An exposed protein strand poses a mixed chemical problem: its backbone offers hydrogen bonds, while its side chains present oily and charged groups close together. Here an antibody Fv faces such a site on a bacterial Tail X family protein. All structures and effects on binding come from model predictions, not laboratory experiments.

Target sequence: MIIYTTKDGDMLDHICWKHYGTESAVPEVLEANPGLVDLGAVLEAGVEIILPEIATPEPDQGTSLWD

Starting antibody: VH: QVQLQESGPGLVKPSETLSLTCTVSGGSVSESRTYWGWIRQPPGKGLEWIGSIYSSGSTYYNPSLKSRVTISVDTSKNQFSLKMNSMTAADTAVYYCARSAFKEIEDGFYLYYGNFDYWGQGTLVTVSS VL: QSALTQPPSVSGAPGQRVAISCTGSSANFGGSLTAHWYQQLPRTAPKLLIYGNNKRPSGVPDRFSGSQSGTSASLVITGLQPEDEADYFCQSYLYRTNTSVFGTGTKVTVL

Numbering is sequential along each chain. Antibody residues are labelled heavy or light, and unlabelled ones belong to the target. Initially, heavy CDR-H3 runs alongside the strand from M1 to T5, with backbone hydrogen bonds from heavy G108 to T5, heavy Y110 to I3 and heavy Y112 to M1. Each round is compared with the template, the best design so far.

Q: What do heavy I105L and F109L, both in CDR-H3, do?

A: The pair is predicted to bind worse and is dropped. Heavy F109 lies against Y4, K18, H19 and L51, whereas the smaller leucine reaches only I2 and Y4. Heavy 105 also loses its faint touch on I2. Lost aromatic coverage may explain the decline.

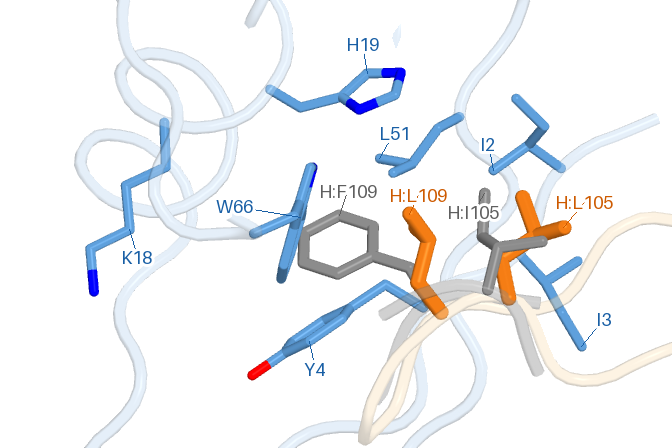
Heavy F109L and I105L near target I2, Y4, K18, H19 and L51, with old side chains gray, new ones orange and target residues blue. Throughout, dashed lines are the polar contacts of just the one model drawn; some don't hold up in repeat predictions, and the text doesn't count them.

Q: What about heavy S32A in CDR-H1 with heavy I105Y?

A: This design is predicted to bind better and becomes the template. Tyrosine rests against I2, which isoleucine only grazed, while alanine gives up serine's marginal contact with E48. Covering the oily I2 plausibly helps, but neither swap is tested alone.

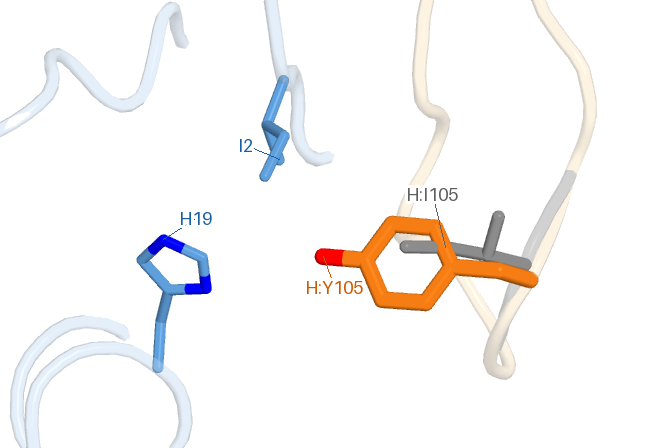
Heavy I105Y with target I2 and H19.

Q: How do heavy Y110L and L111Y fare in CDR-H3?

A: They are predicted to be severely damaging, so the template stays. Heavy Y110 had covered I3, and heavy L111 had covered I2. The variant cannot be placed reliably on the target, leaving its contacts unknown.

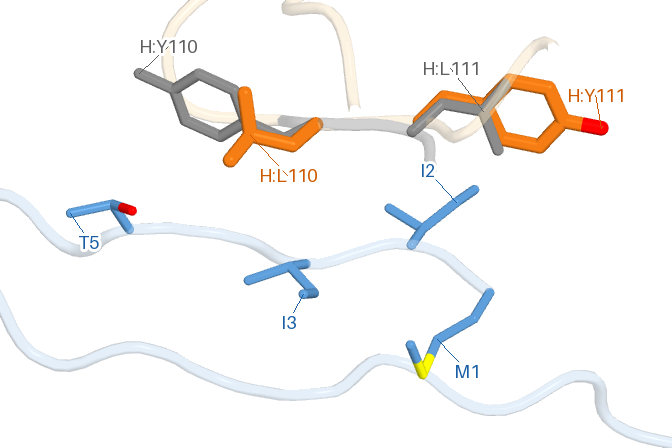
Heavy Y110L and L111Y with target M1, I2, I3 and T5.

Q: What happens when heavy F109L accompanies heavy Y110L?

A: Predicted binding is far worse, and both are discarded. Again no dependable arrangement emerges. The swaps remove neighbouring rings that covered Y4 and I3, suggesting that oiliness without the right shape is insufficient.

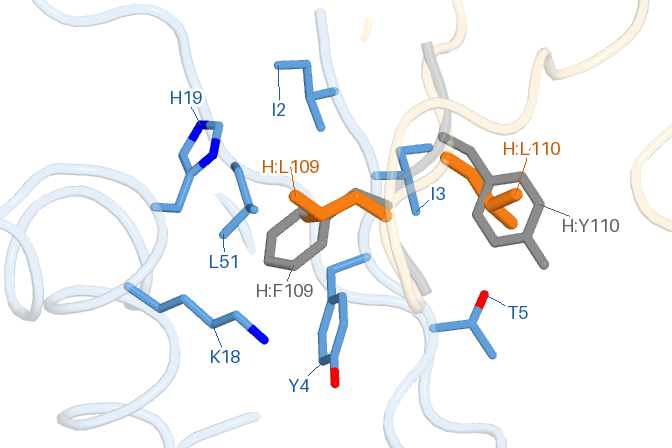
Heavy F109L and Y110L with target I3, Y4, K18, H19 and L51.

Q: What follows from heavy Y110E and L111F?

A: The variant is predicted to bind much worse and is set aside. Glutamate keeps the backbone bond to I3 but loses the side-chain packing there. Phenylalanine touches M1 as well as I2, while heavy Y54 loses a hydrogen bond to E48. A charged group probably covers I3 poorly.

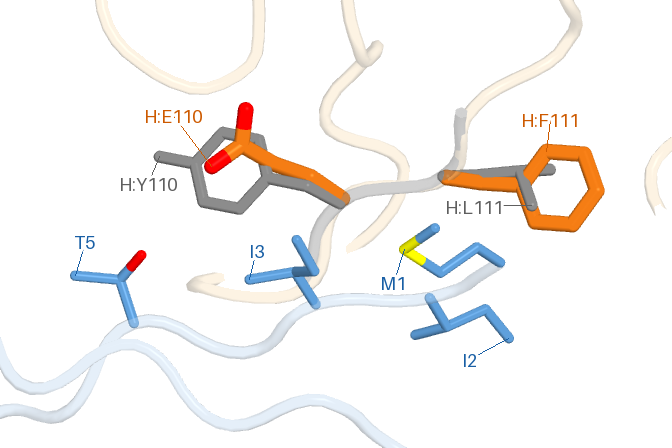
Heavy Y110E and L111F with target M1, I2, I3 and T5.

Q: What is the effect of heavy F102Y, Y105D and Y112V, all in CDR-H3?

A: Together they are predicted to be highly damaging, and the template stands. The original residues met M1, I2 and I3. With no trustworthy model of the new complex, the cause cannot be singled out.

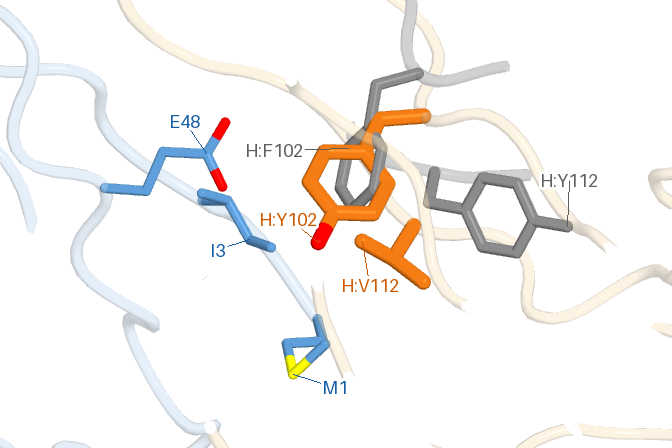
Heavy F102Y and Y112V with target M1, I3 and E48.

Q: How does the design respond to heavy G108S and L111E?

A: The combination is predicted to be advantageous and is carried forward. Serine retains glycine's backbone bond to T5, adds another hydrogen bond to that backbone and nestles against Y4. Glutamate still contacts I2, presumably through its methylene groups. Serine's additions may outweigh a hydrogen bond lost between heavy R33 and T5.

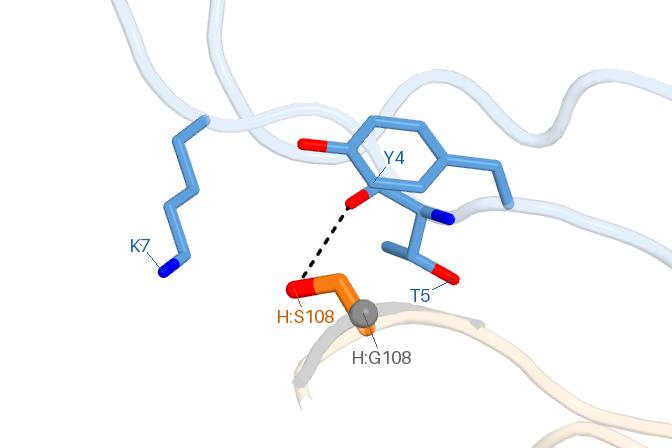
Heavy G108S with target Y4, T5 and K7.

Q: What comes of heavy Y54F in CDR-H2 with heavy Y112K?

A: Binding is predicted to be far worse, so neither is kept. Heavy 54 loses its light touch on E48, while lysine preserves tyrosine's backbone bond and packing with M1. Heavy R33 regains its bond to T5, but heavy F102 leaves M1 and heavy Y110 stops covering I3. These indirect losses may matter most.

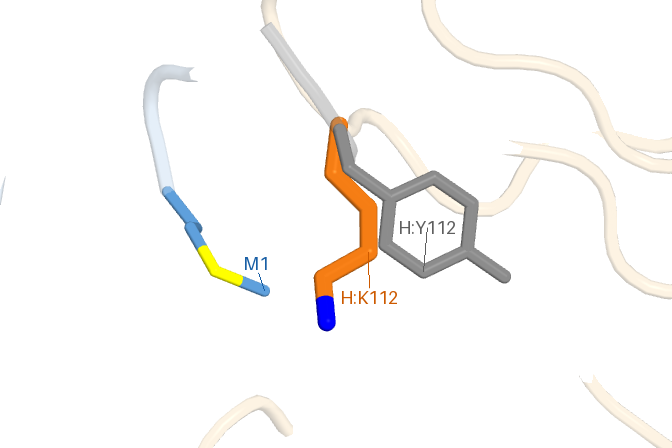
Heavy Y112K with target M1.

Q: What about heavy R33Y in CDR-H1, together with heavy F102A and S108G?

A: The set is predicted to be strongly damaging and is dropped. Tyrosine keeps contact with I3 and trades arginine's salt bridge to E48 for packing there and a hydrogen bond to T5. Alanine abandons M1 and I3, probably being too short, and glycine surrenders serine's extra contacts.

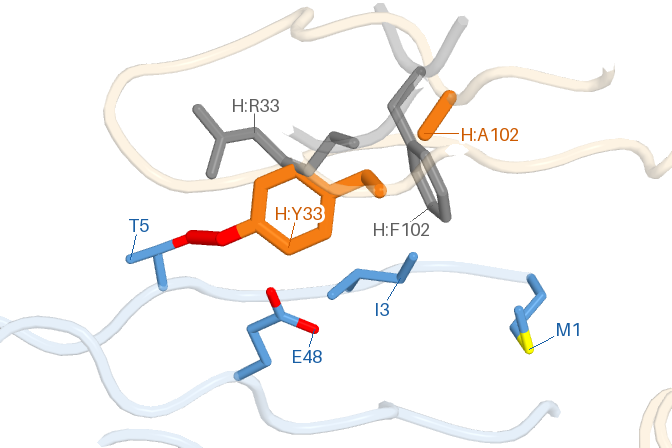
Heavy R33Y and F102A with target M1, I3, T5 and E48.

Q: How do heavy R33Y, heavy Y105I and light Y95W in CDR-L3 perform?

A: This variant is predicted to bind better and takes over as the template. Heavy Y33 makes the same contacts as in the previous round, suggesting that the companion swaps caused that decline. Heavy I105 maintains contact with I2, and heavy Y54 now leans on E48. Light 95 loses a hydrogen bond to the M1 backbone, but its larger ring spans M1, A32, I50 and P52. That wider nonpolar coverage may contribute, although no swap is isolated.

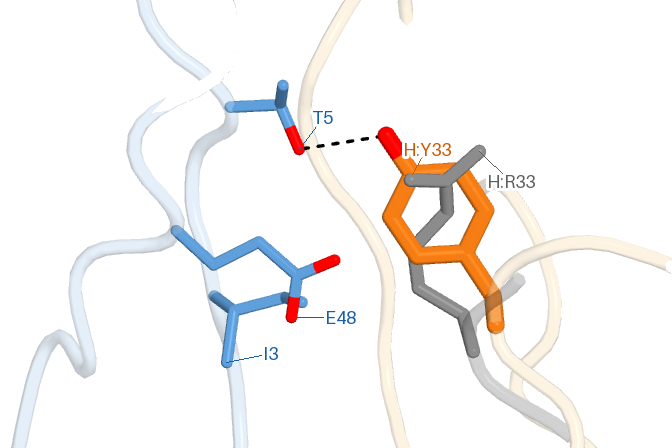
Heavy R33Y with target I3, T5 and E48.

Q: What do heavy Y33K and Y54F do?

A: They are predicted to bind far worse, leaving the template unchanged. Lysine bonds to T5 and forms a salt bridge with E48, but loses tyrosine's packing. Phenylalanine lacks the hydroxyl that bonded to E48 and only brushes it. Packing by heavy F102 on M1, heavy I105 on I2 and heavy Y110 on I3 also disappears. The salt bridge apparently cannot compensate.

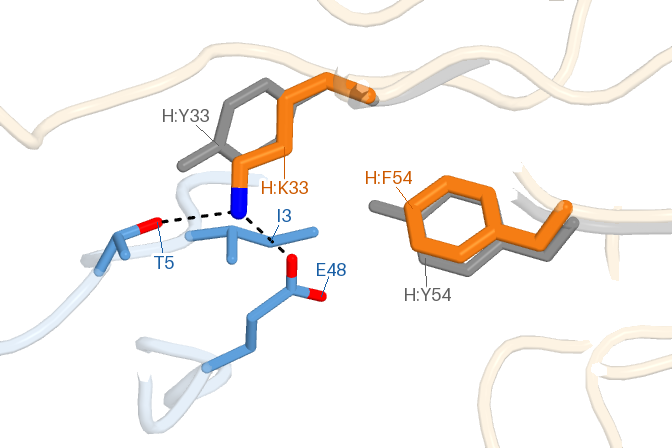
Heavy Y33K and Y54F with target I3, T5 and E48.

Q: What results from heavy Y33R and F102M?

A: The prediction is worse binding, and the pair is discarded. Arginine merely skims T5 and E48, without its earlier salt bridge. Methionine holds I3 but misses M1, and heavy I105 and Y110 lose their packing. Flexible chains may support this surface less well than rings.

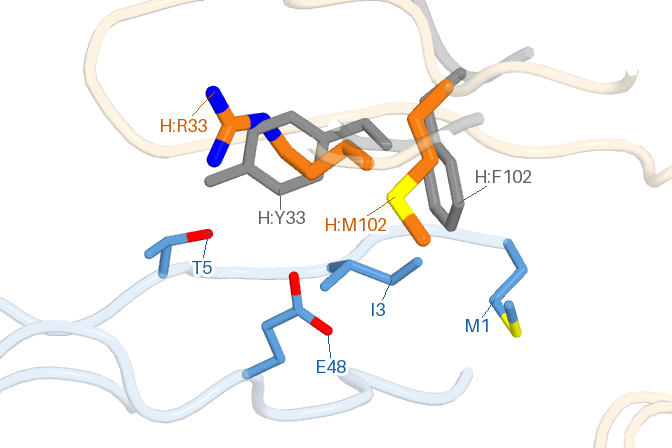
Heavy Y33R and F102M with target M1, I3, T5 and E48.

Q: How do heavy F102E, heavy S108G and light W95Y fare?

A: They are predicted to be very damaging and are not retained. Glutamate still meets I3 but leaves M1 and sits near E48, where like charges probably repel. Glycine keeps only the backbone bond to T5, and light Y95 misses A32 and P52. Heavy Y33, I105 and Y110 also lose packing against I2 or I3.

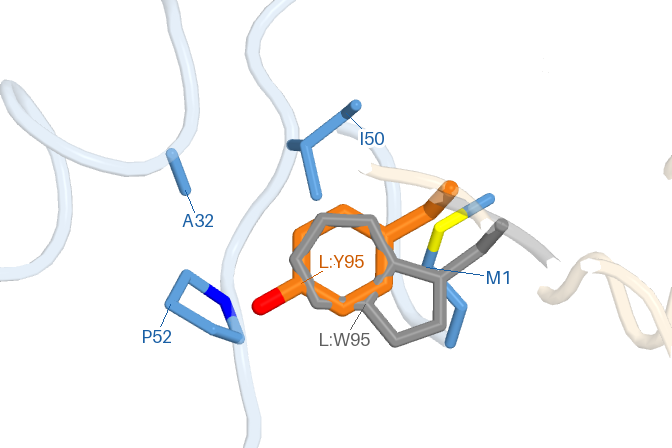
Light W95Y with target M1, A32, I50 and P52.

Q: What happens with heavy Y33Q and F109Y?

A: This pair is predicted to bind worse, and the template remains. Glutamine loses I3 and scarcely reaches T5 or E48. Heavy Y109 keeps Y4 and L51 but loses K18 and H19, perhaps because its hydroxyl fits poorly. Heavy F102, I105 and Y110 again shed contacts along the strand.

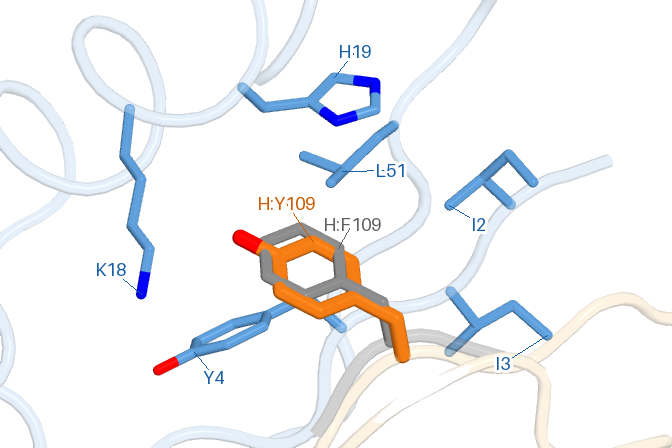
Heavy F109Y with target Y4, K18, H19 and L51.

Q: What do heavy D107P and Y110V, both in CDR-H3, bring?

A: Much worse binding is predicted, so they are dropped. Proline removes the salt bridge to K7 and may constrain the loop. Valine retains both the backbone bond and packing with I3. Heavy Y33 gains a hydrogen bond to E48 but leaves I3, while heavy Y54 releases E48. Either swap could be responsible.

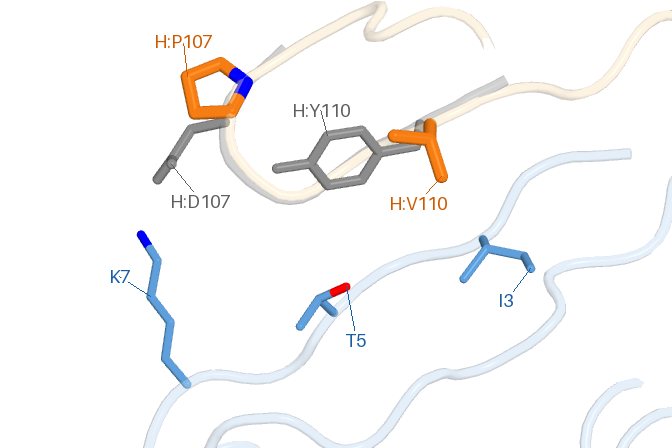
Heavy Y110V and D107P with target I3, T5 and K7.

The best design overall comes from round ten and is predicted to bind far better than the start, with a confidently modelled interface. It carries heavy S32A, R33Y, G108S and L111E, plus light Y95W. Heavy 105 has returned to isoleucine.

Final antibody: VH: QVQLQESGPGLVKPSETLSLTCTVSGGSVSEAYTYWGWIRQPPGKGLEWIGSIYSSGSTYYNPSLKSRVTISVDTSKNQFSLKMNSMTAADTAVYYCARSAFKEIEDSFYEYYGNFDYWGQGTLVTVSS VL: QSALTQPPSVSGAPGQRVAISCTGSSANFGGSLTAHWYQQLPRTAPKLLIYGNNKRPSGVPDRFSGSQSGTSASLVITGLQPEDEADYFCQSYLWRTNTSVFGTGTKVTVL

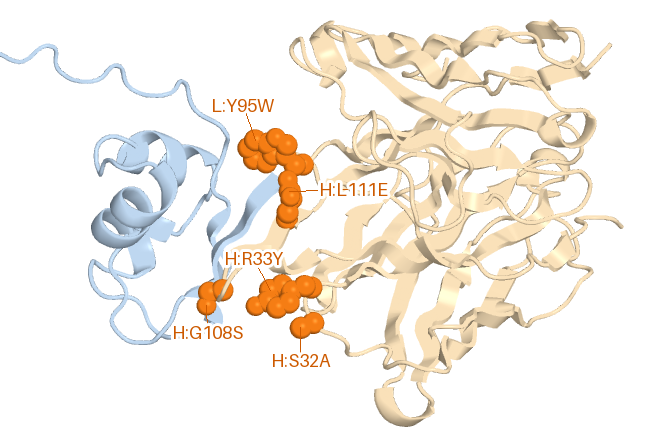
The final complex, with the target pale blue, the antibody pale orange and side chains that differ from the start as orange spheres.

For this target, the predictions favor a CDR-H3 that pairs with the backbone of M1, I3 and T5 while covering the nearby side chains. They favor phenylalanine at heavy 102 and 109, tyrosine at heavy 110 and 112, serine at heavy 108 and aspartate at heavy 107 opposite K7. Contact with I2 is less selective, coming from isoleucine or tyrosine at heavy 105 and leucine or glutamate at heavy 111. Around the strand, the preferred design places heavy Y33 and Y54 beside E48, and light W95 over M1, A32, I50 and P52.

Because the swaps come in groups, these preferences remain inferences. The predictions argue against shrinking the interface rings, placing an acid at heavy 102 near E48, or giving up broad packing for a salt bridge.